The binder covered a loop-rich surface on the lasso peptide biosynthesis B2 protein from Gammaproteobacteria. It was an 80-residue minibinder, modelled with its first strand alongside one target loop and its second strand and second helix against the surrounding residues.

Target sequence: MILVLVQKIRSAYNLPFREKFWFLFLYPYSGLIRAMILLIPFRKIAMYLGKYHHNYQLSCLASDKQLGIARRIGHVIKLVARYTPWDSKCFVQVIMARTLLGWYQIPYVIHFGARLTRQKKKPMTAHTWIKVGPWIITGRQGHQSYGVVGSYLAHSISTDVSVSQQI

Starting binder sequence: MKITVAVDDTGKDGSFDLIFFYDNGKSPGQRKAKAKNPDEALDAFVAMLRANGINDPEKIEKLLKKLKKILESYFSKSSF

Modelled complex:
């Protein structure tokens, strides 16, 4: 028990400074997200995820810098999910990723998938994952067995459009 | 103006569909295109820029360099 706690502290300590801040923020935030999912209707949470889109095969393009940041975000979220006392399921992880990606204005697509089961009591299971460019940042494990039933997209690539560009 | 480029590269003939999402501060919009190769994607992007009033060749060239790099990165990484 104490050895596991030491390993958790040591893993967080070895992160770069920015990622230490992400970890310290996300740790309690994952608990808040878990409570939010239980108390708030999905429709209101979905407004936070992004704009619904009917093309479920879309990938948002991102620069190499954005891809690097997104990969590190996914790594820190995996650590938070491993080391929190509560269960951080796929939807909690997607919301954590969406929040940090939003801080860095990194475009993404969130996919929700469904799969039929052989169980009569639970005929369908769901999964969610978040994609930046060609990479799945959270929820990669097992996602291929799910058919996409919904996608939420958020975007930003800034241009410096001068006001002198009018007419 | 904020622009996001999304791609659907699941076509079997090597072509891909593009969506340019843009927000010019008044109303968000989108513009769809199909491209057989990255050069057609760049041409479609220029058309979208000009349709939104961005005609300065220097700005267009900067944005094209960014998009070209992003497309190359995407296709090099998506093969895995």
């Amino acid at each position: 028990m104490i050895l596991v706690l030491v390993q958790k502290i040591r893993s967080a300590y070895n992160l770069p400074f920015r990622e230490k801040f992400w970890f310290l923020f996300l740790y309690p935030y994952s608990g808040l997200i878990r409570a939010m999912i239980l108390l708030i209707p999905f429709r209101k949470i979905a407004m936070y995820l992004g704009k619904y889109h009917h093309n479920y095969q879309l990938s948002c393009l991102a620069s190499d810098k954005q891809l690097g940041i997104a990969r590190r975000i996914g790594h820190v979220i995996k650590l938070v999910a491993r080391y929190t006392p509560w269960d951080s399921k796929c939807f909690v992880q997607v919301i954590m990723a969406r929040t940090l990606l939003g801080w860095y204005q990194i475009p993404y697509v969130i996919h929700f998938g469904a799969r039929l089961t052989r169980q009569k009591k639970k005929p369908m299971t769901a999964h969610t994952w978040i994609k930046v460019g060609p990479w799945i940042i959270t929820g990669r494990q097992g996602h291929q067995s799910y058919g996409v039933v919904g996608s939420y997209l958020a975007h930003s690539i800034s241009t410096d459009v001068s006001v002198s560009q009018q007419i | 103006m904020k622009i996001t480029v999304a791609v659907d590269d699941t076509g079997k003939d090597g072509s891909f569909d593009l969506i340019f999402f843009y927000d010019n501060g008044k109303s968000p919009g989108q513009r769809k295109a199909k491209a057989k190769n990255p050069d057609e994607a760049l041409d479609a992007f220029v058309a979208m820029l000009r349709a939104n009033g961005i005609n300065d060749p220097e700005k267009i060239e900067k944005l094209l360099k960014k998009l070209k790099k992003i497309l190359e990165s995407y296709f090099s990484k998506s093969s895995f």

The loop ran from the target's H53 to S63, and the binder's V5 and V7 made backbone hydrogen bonds to L61 and S59 within it. The binder's second strand reached the target's L153 and H155, while its second helix extended to D64, L67 and the G133 to W135 segment. All structures and changes in binding described here were computed, and none was measured.

## Mutant 1: the N-terminus

Predicted affinity after the edit of M to W at position 1 stood below that of the working design, the best so far and here the starting sequence. The binder's M1, in a terminal loop, had only grazed the target's V161, and the larger indole found no lasting partner. So faint a lost contact hardly explained the decline.

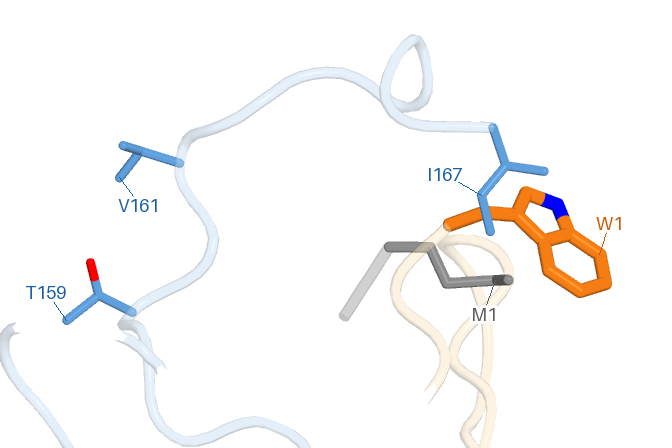
M to W at position 1 near T159, V161 and I167, with the old side chain gray, the new one orange and target residues blue. Here and below, any dashes link polar atoms that lie close in one sampled model; the description keeps to bonds found in a majority of the models.

## Mutant 2: position 74

The edit of Y to I at position 74 was predicted to impair binding severely. From the second helix, Y74 had hydrogen-bonded to the target's S59 and packed against S59, L61, G133 and P134. The mutant could not be placed reliably on the target. Isoleucine presumably lacked the reach and flat face needed to bridge the two target loops.

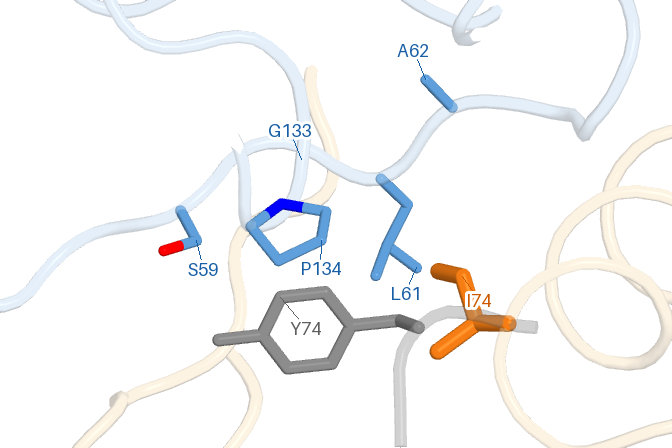
Y to I at position 74, with the target's S59, L61, G133 and P134.

## Mutant 3: position 74 again

What Y to V at position 74 did to modelled binding was weaken it greatly. Again no dependable pose emerged. Like isoleucine, valine has neither ring nor hydroxyl, and it branches close to the backbone, which suits a helix poorly. These mutants could not separate those effects, but both suggested that hydrophobicity alone was insufficient.

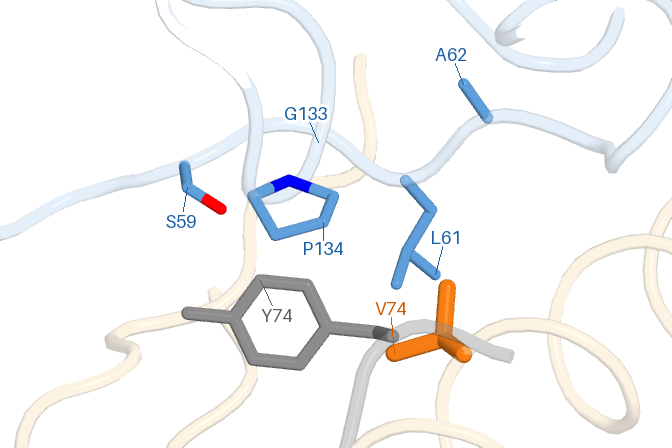
Y to V at position 74, beside the target's S59, L61, G133 and P134.

## Mutant 4: position 8

Following D to H at position 8, the complex showed impaired binding in the prediction. D8, on the first strand, had hydrogen-bonded to the target's N55 and rested against Q57. The mutant's placement was uncertain, but a bulkier, largely neutral ring may have been unable to reproduce the short carboxylate's bond.

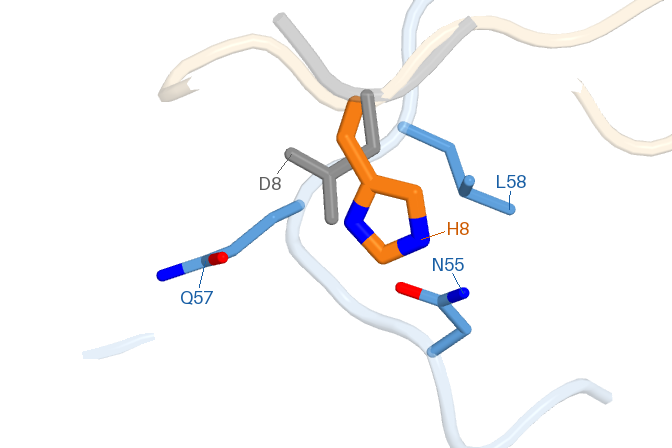
D to H at position 8, with the target's N55, Q57 and L58.

## Mutant 5: position 19

Computed affinity after I to P at position 19 fell far below that of the working design. I19 had packed against the target's L58 from the second strand, and the mutant gave no trustworthy pose. Proline lacks a backbone NH and fits poorly within a sheet, so the cost may have come from a distorted binder as well as lost packing.

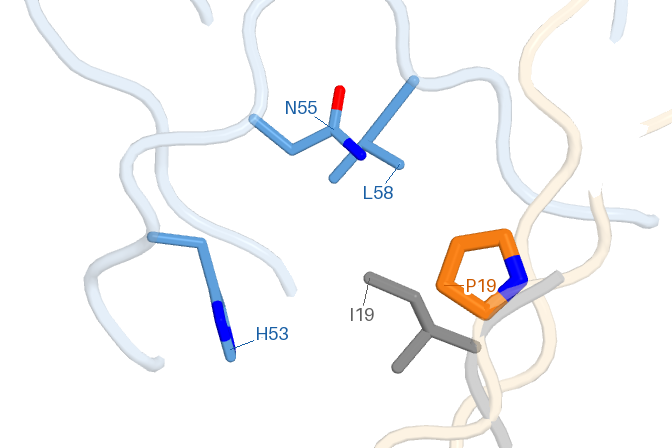
I to P at position 19, near the target's H53, N55 and L58.

## Mutant 6: position 21

The edit of F to L at position 21 probably impaired binding, according to the calculation. Also on the second strand, F21 had lain against the target's H53, L153 and H155. No convincing arrangement was found with leucine, which, though still hydrophobic, may have covered this patch less well than a broad aromatic ring.

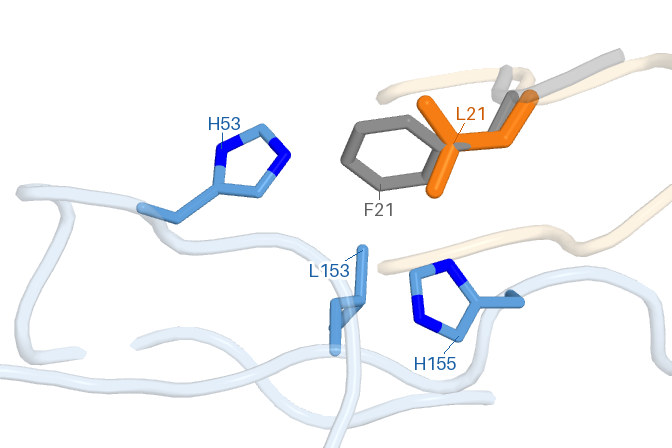
F to L at position 21, with the target's H53, L153 and H155.

## Mutant 7: position 6

What A to F at position 6 did to predicted binding was strengthen it. On the first strand, the methyl of A6 had met only the target's L58 and C60. The phenyl ring kept both and reached S59, V109 and L153, apparently filling a mostly nonpolar space that alanine had left open. Elsewhere, the binder's V7 gained packing on S59, while F21 lost touch with H53. This mutant became the working design.

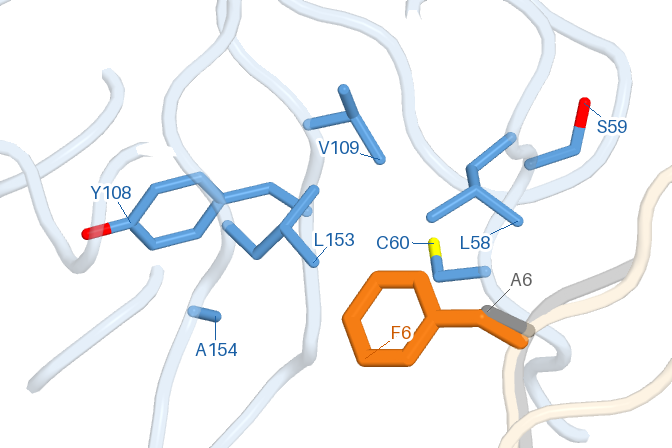
A to F at position 6, among the target's L58, S59, C60, V109 and L153.

## Mutant 8: position 7

Following V to I at position 7, the complex showed improved modelled binding. Both residues made a backbone hydrogen bond to the target's S59 and packed on S59 and L61, so no new partner accounted for the gain. Isoleucine retains the branching that strands favor, and its extra carbon may have tightened the existing fit. The edit was carried forward alongside F6.

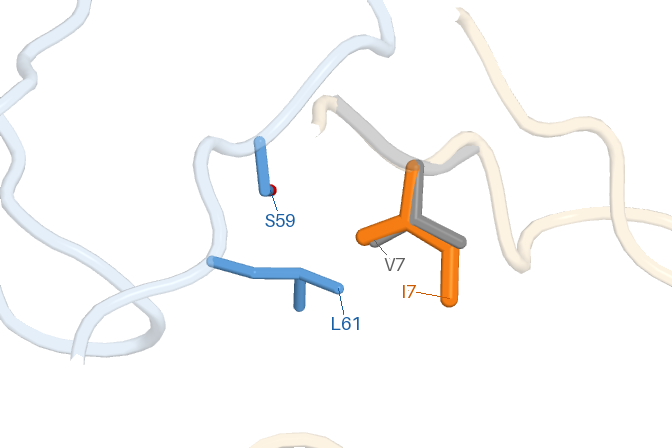
V to I at position 7, with the target's S59 and L61.

## Mutant 9: position 3

Expected affinity after I to V at position 3 stood below that of the working design. I3, early in the first strand, had no persistent target contact, and valine merely brushed V163. Farther along, the binder's D8 lost its hydrogen bond to the target's N55. Any effect was probably indirect, since the local contacts offered no explanation.

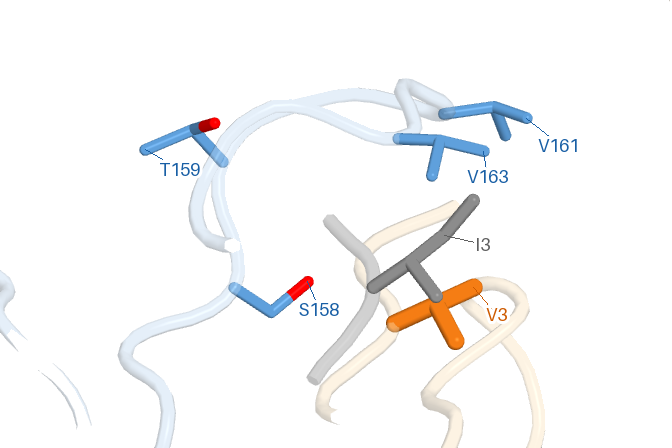
I to V at position 3, near the target's T159, V161 and V163.

## Mutant 10: position 70

The edit of I to R at position 70 was predicted to improve binding. This second-helix position packed against the target's L61, A62 and S63 both before and after, and no new salt bridge appeared, leaving the gain unexplained by contacts. Arginine suits helices, and its long stem may have preserved the packing while its charged tip faced water. R70 joined F6 and I7 in the working design.

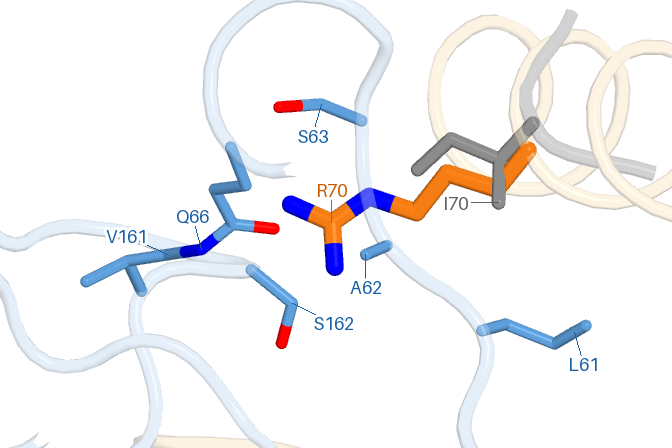
I to R at position 70, beside the target's L61, A62 and S63.

## Mutant 11: position 4

What T to Q at position 4 did to computed binding was weaken it. In the working design, this first-strand threonine only skimmed the target's P107 and A154. Glutamine packed on H155 and hydrogen-bonded to its backbone, but the binder shifted.

The binder's F21 traded H155 for H53 and L58, and K77 gained a backbone hydrogen bond to W135. Meanwhile, V5 lost its backbone bond to the target's L61, and D8 its bond to N55. The new contacts seemed not to repay the loosening of the strand from the target loop.

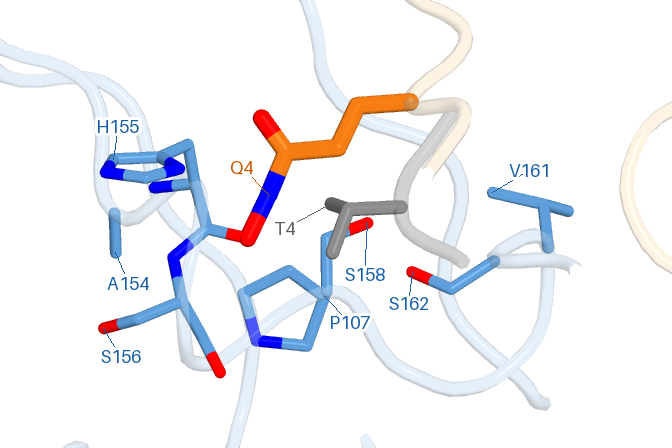
T to Q at position 4, with the target's P107, A154 and H155.

## Mutant 12: position 77

Following K to Y at position 77, the complex showed poorer predicted binding. K77, on the second helix, had formed a salt bridge with the target's D64 while packing against L67 and W135. Tyrosine kept that packing and added P134, but could not supply the charge. The ion pair was apparently worth more than the added surface.

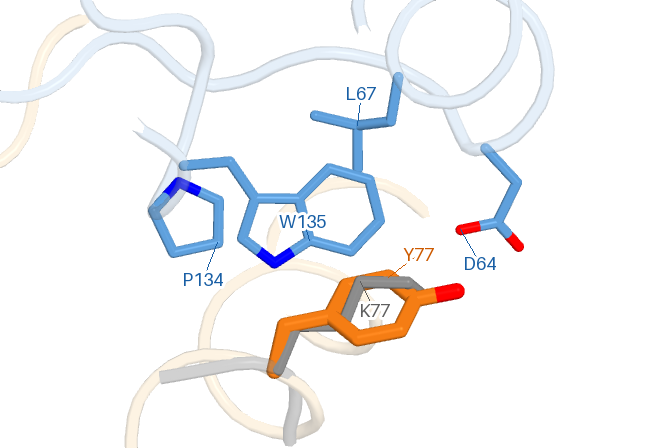
K to Y at position 77, among the target's D64, L67, P134 and W135.

## Mutant 13: position 8 again

Modelled affinity after D to N at position 8 stood far below that of the working design. Asparagine lost the hydrogen bond to the target's N55 and made only glancing contact with Y56, Q57 and L58, although the binder's L63 gained packing on V161. Because the two side chains are nearly the same size, this pointed, as histidine had, to a need for the carboxylate, a strong hydrogen-bond acceptor.

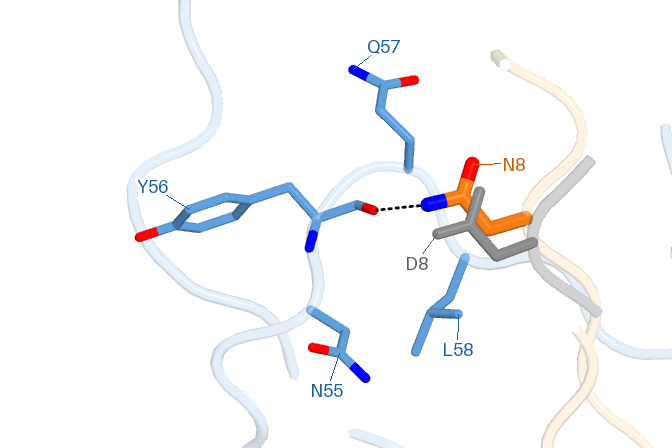
D to N at position 8, with the target's N55, Y56, Q57 and L58.

## Mutant 14: position 10

The edit of T to S at position 10 probably made little difference to computed binding. Both residues, in the loop after the first strand, rested against the target's Q57, suggesting that threonine's methyl contributed little. The working design kept T10.

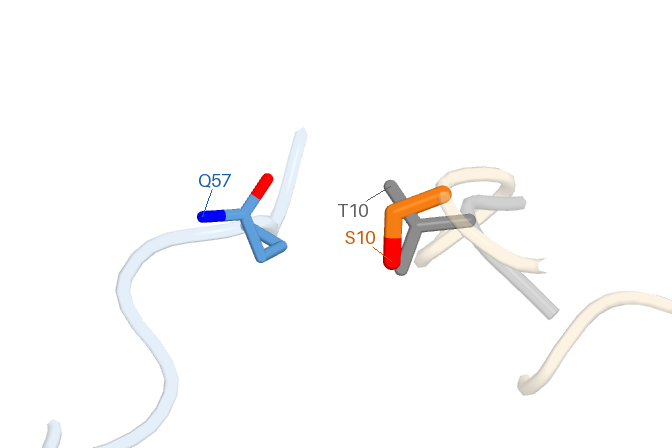
T to S at position 10, beside the target's Q57.

## Mutant 15: position 66

What K to E at position 66 did to predicted binding was leave it about as it was. K66, on the second helix, had no stable target partner. Glutamate packed on the target's I167, and the binder's I3 gained a backbone hydrogen bond to that same residue. Contacts with the very end of the target chain, which may be mobile, seemed to add little, and the edit was not kept.

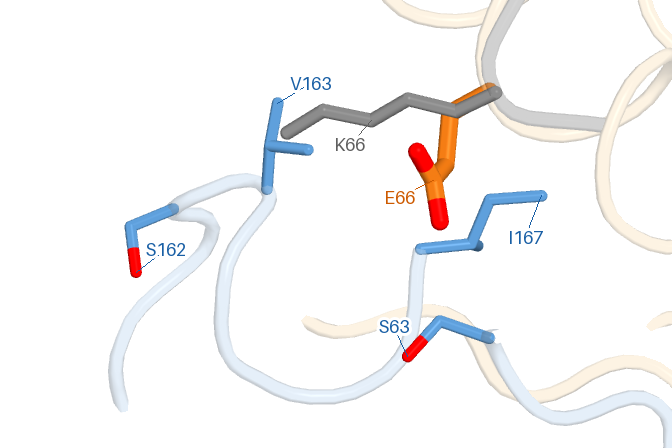
K to E at position 66, near the target's S63, V163 and I167.

## Mutant 16: position 3 again

Following I to V at position 3, now in a design carrying R70, the complex showed essentially unchanged modelled binding. The pose shifted, and isoleucine's faint touch on the target's V163 disappeared. This edit had earlier been unfavorable, so its effect may have depended on context or on variation between predictions. I3 stayed.

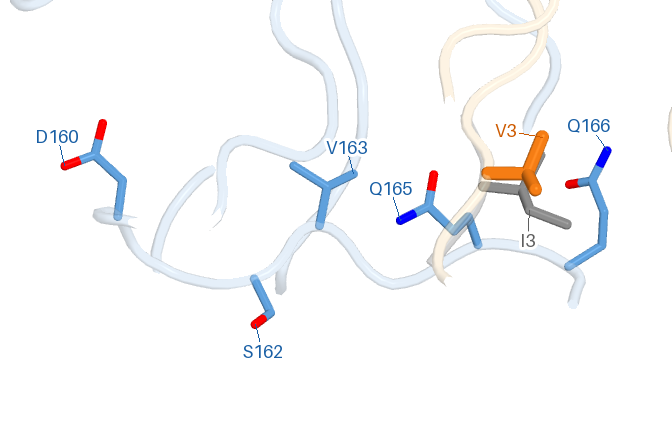
I to V at position 3, with the target's S162, V163 and Q165.

## Mutant 17: a return to position 8

Predicted affinity after D to G at position 8 lay far below that of the working design. Glycine gave up the bond to the target's N55 and scarcely met Q57 and L58. The binder's neighboring F6, I7 and T10 also lost packing on S59, L61 and Q57, respectively, and new contacts from K2 to the target's T159 and from F80 to W135 did not compensate. Flexibility may have contributed, but the missing carboxylate was common to every replacement here.

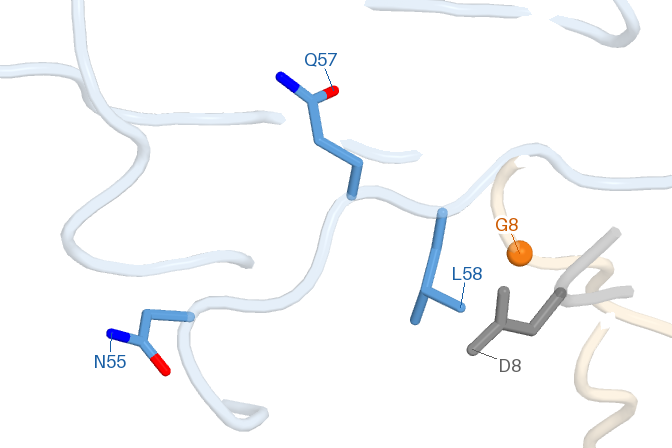
D to G at position 8, with the target's N55, Q57 and L58.

## Mutant 18: position 4 again

The edit of T to V at position 4 was expected to make no real difference to binding. Threonine had lightly touched the target's P107 and A154, and valine did the same with P107 and S156. Together with the glutamine mutant, this suggested that a compact, branched side chain suited the site, with or without a hydroxyl. T4 was retained.

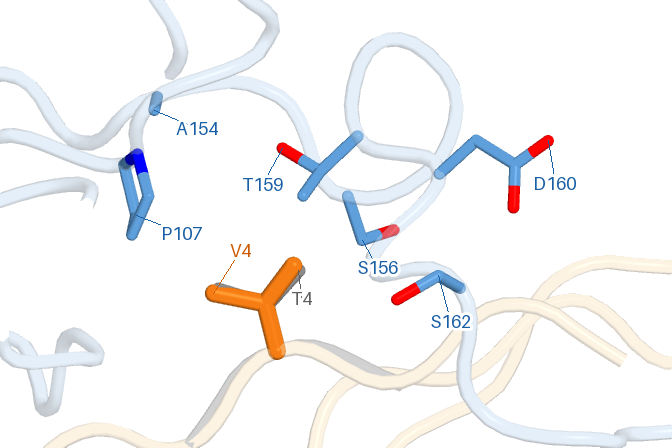
T to V at position 4, near the target's P107, A154 and S156.

## The resulting design

The best design overall combined A to F at position 6, V to I at position 7 and I to R at position 70. Its predicted binding was far better than that of the starting design, and its interface was modelled with confidence.

Final binder sequence: MKITVFIDDTGKDGSFDLIFFYDNGKSPGQRKAKAKNPDEALDAFVAMLRANGINDPEKIEKLLKKLKKRLESYFSKSSF

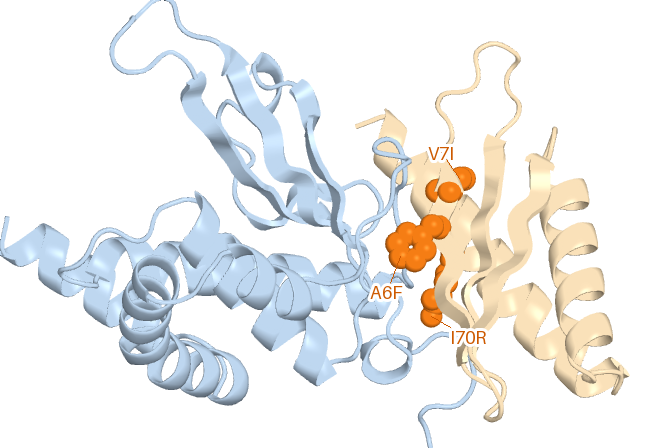
The whole final complex, with the target pale blue, the binder pale orange and side chains that differ from the start as orange spheres.

## What the target wants

The predictions favored a binder strand held closely against the target loop, with backbone hydrogen bonds from positions 5 and 7 to L61 and S59. Along that strand, they preferred phenylalanine at 6 to reach the target's C60, V109 and L153, isoleucine at 7, and aspartate at 8 to bond with N55. On the second strand, they favored keeping I19 against the target's L58 and the aromatic F21 against L153 and H155.

On the binder's helix, the preferred residues were arginine at 70 beside the target's L61 to S63, tyrosine at 74 between L61 and P134, and lysine at 77 to pair with D64. The binder's L71 and S73 also met L61 and D64, but were never varied.

The predictions argued against neutral replacements for the binder's D8 or K77, smaller aliphatic residues at 21 or 74, proline at 19, tryptophan at 1 and glutamine at 4. Positions 10 and 66 tolerated the edits tried. Additional contacts were no guarantee of better predicted binding, especially when they came at the expense of the strand's hydrogen bonds or the salt bridge to the target's D64.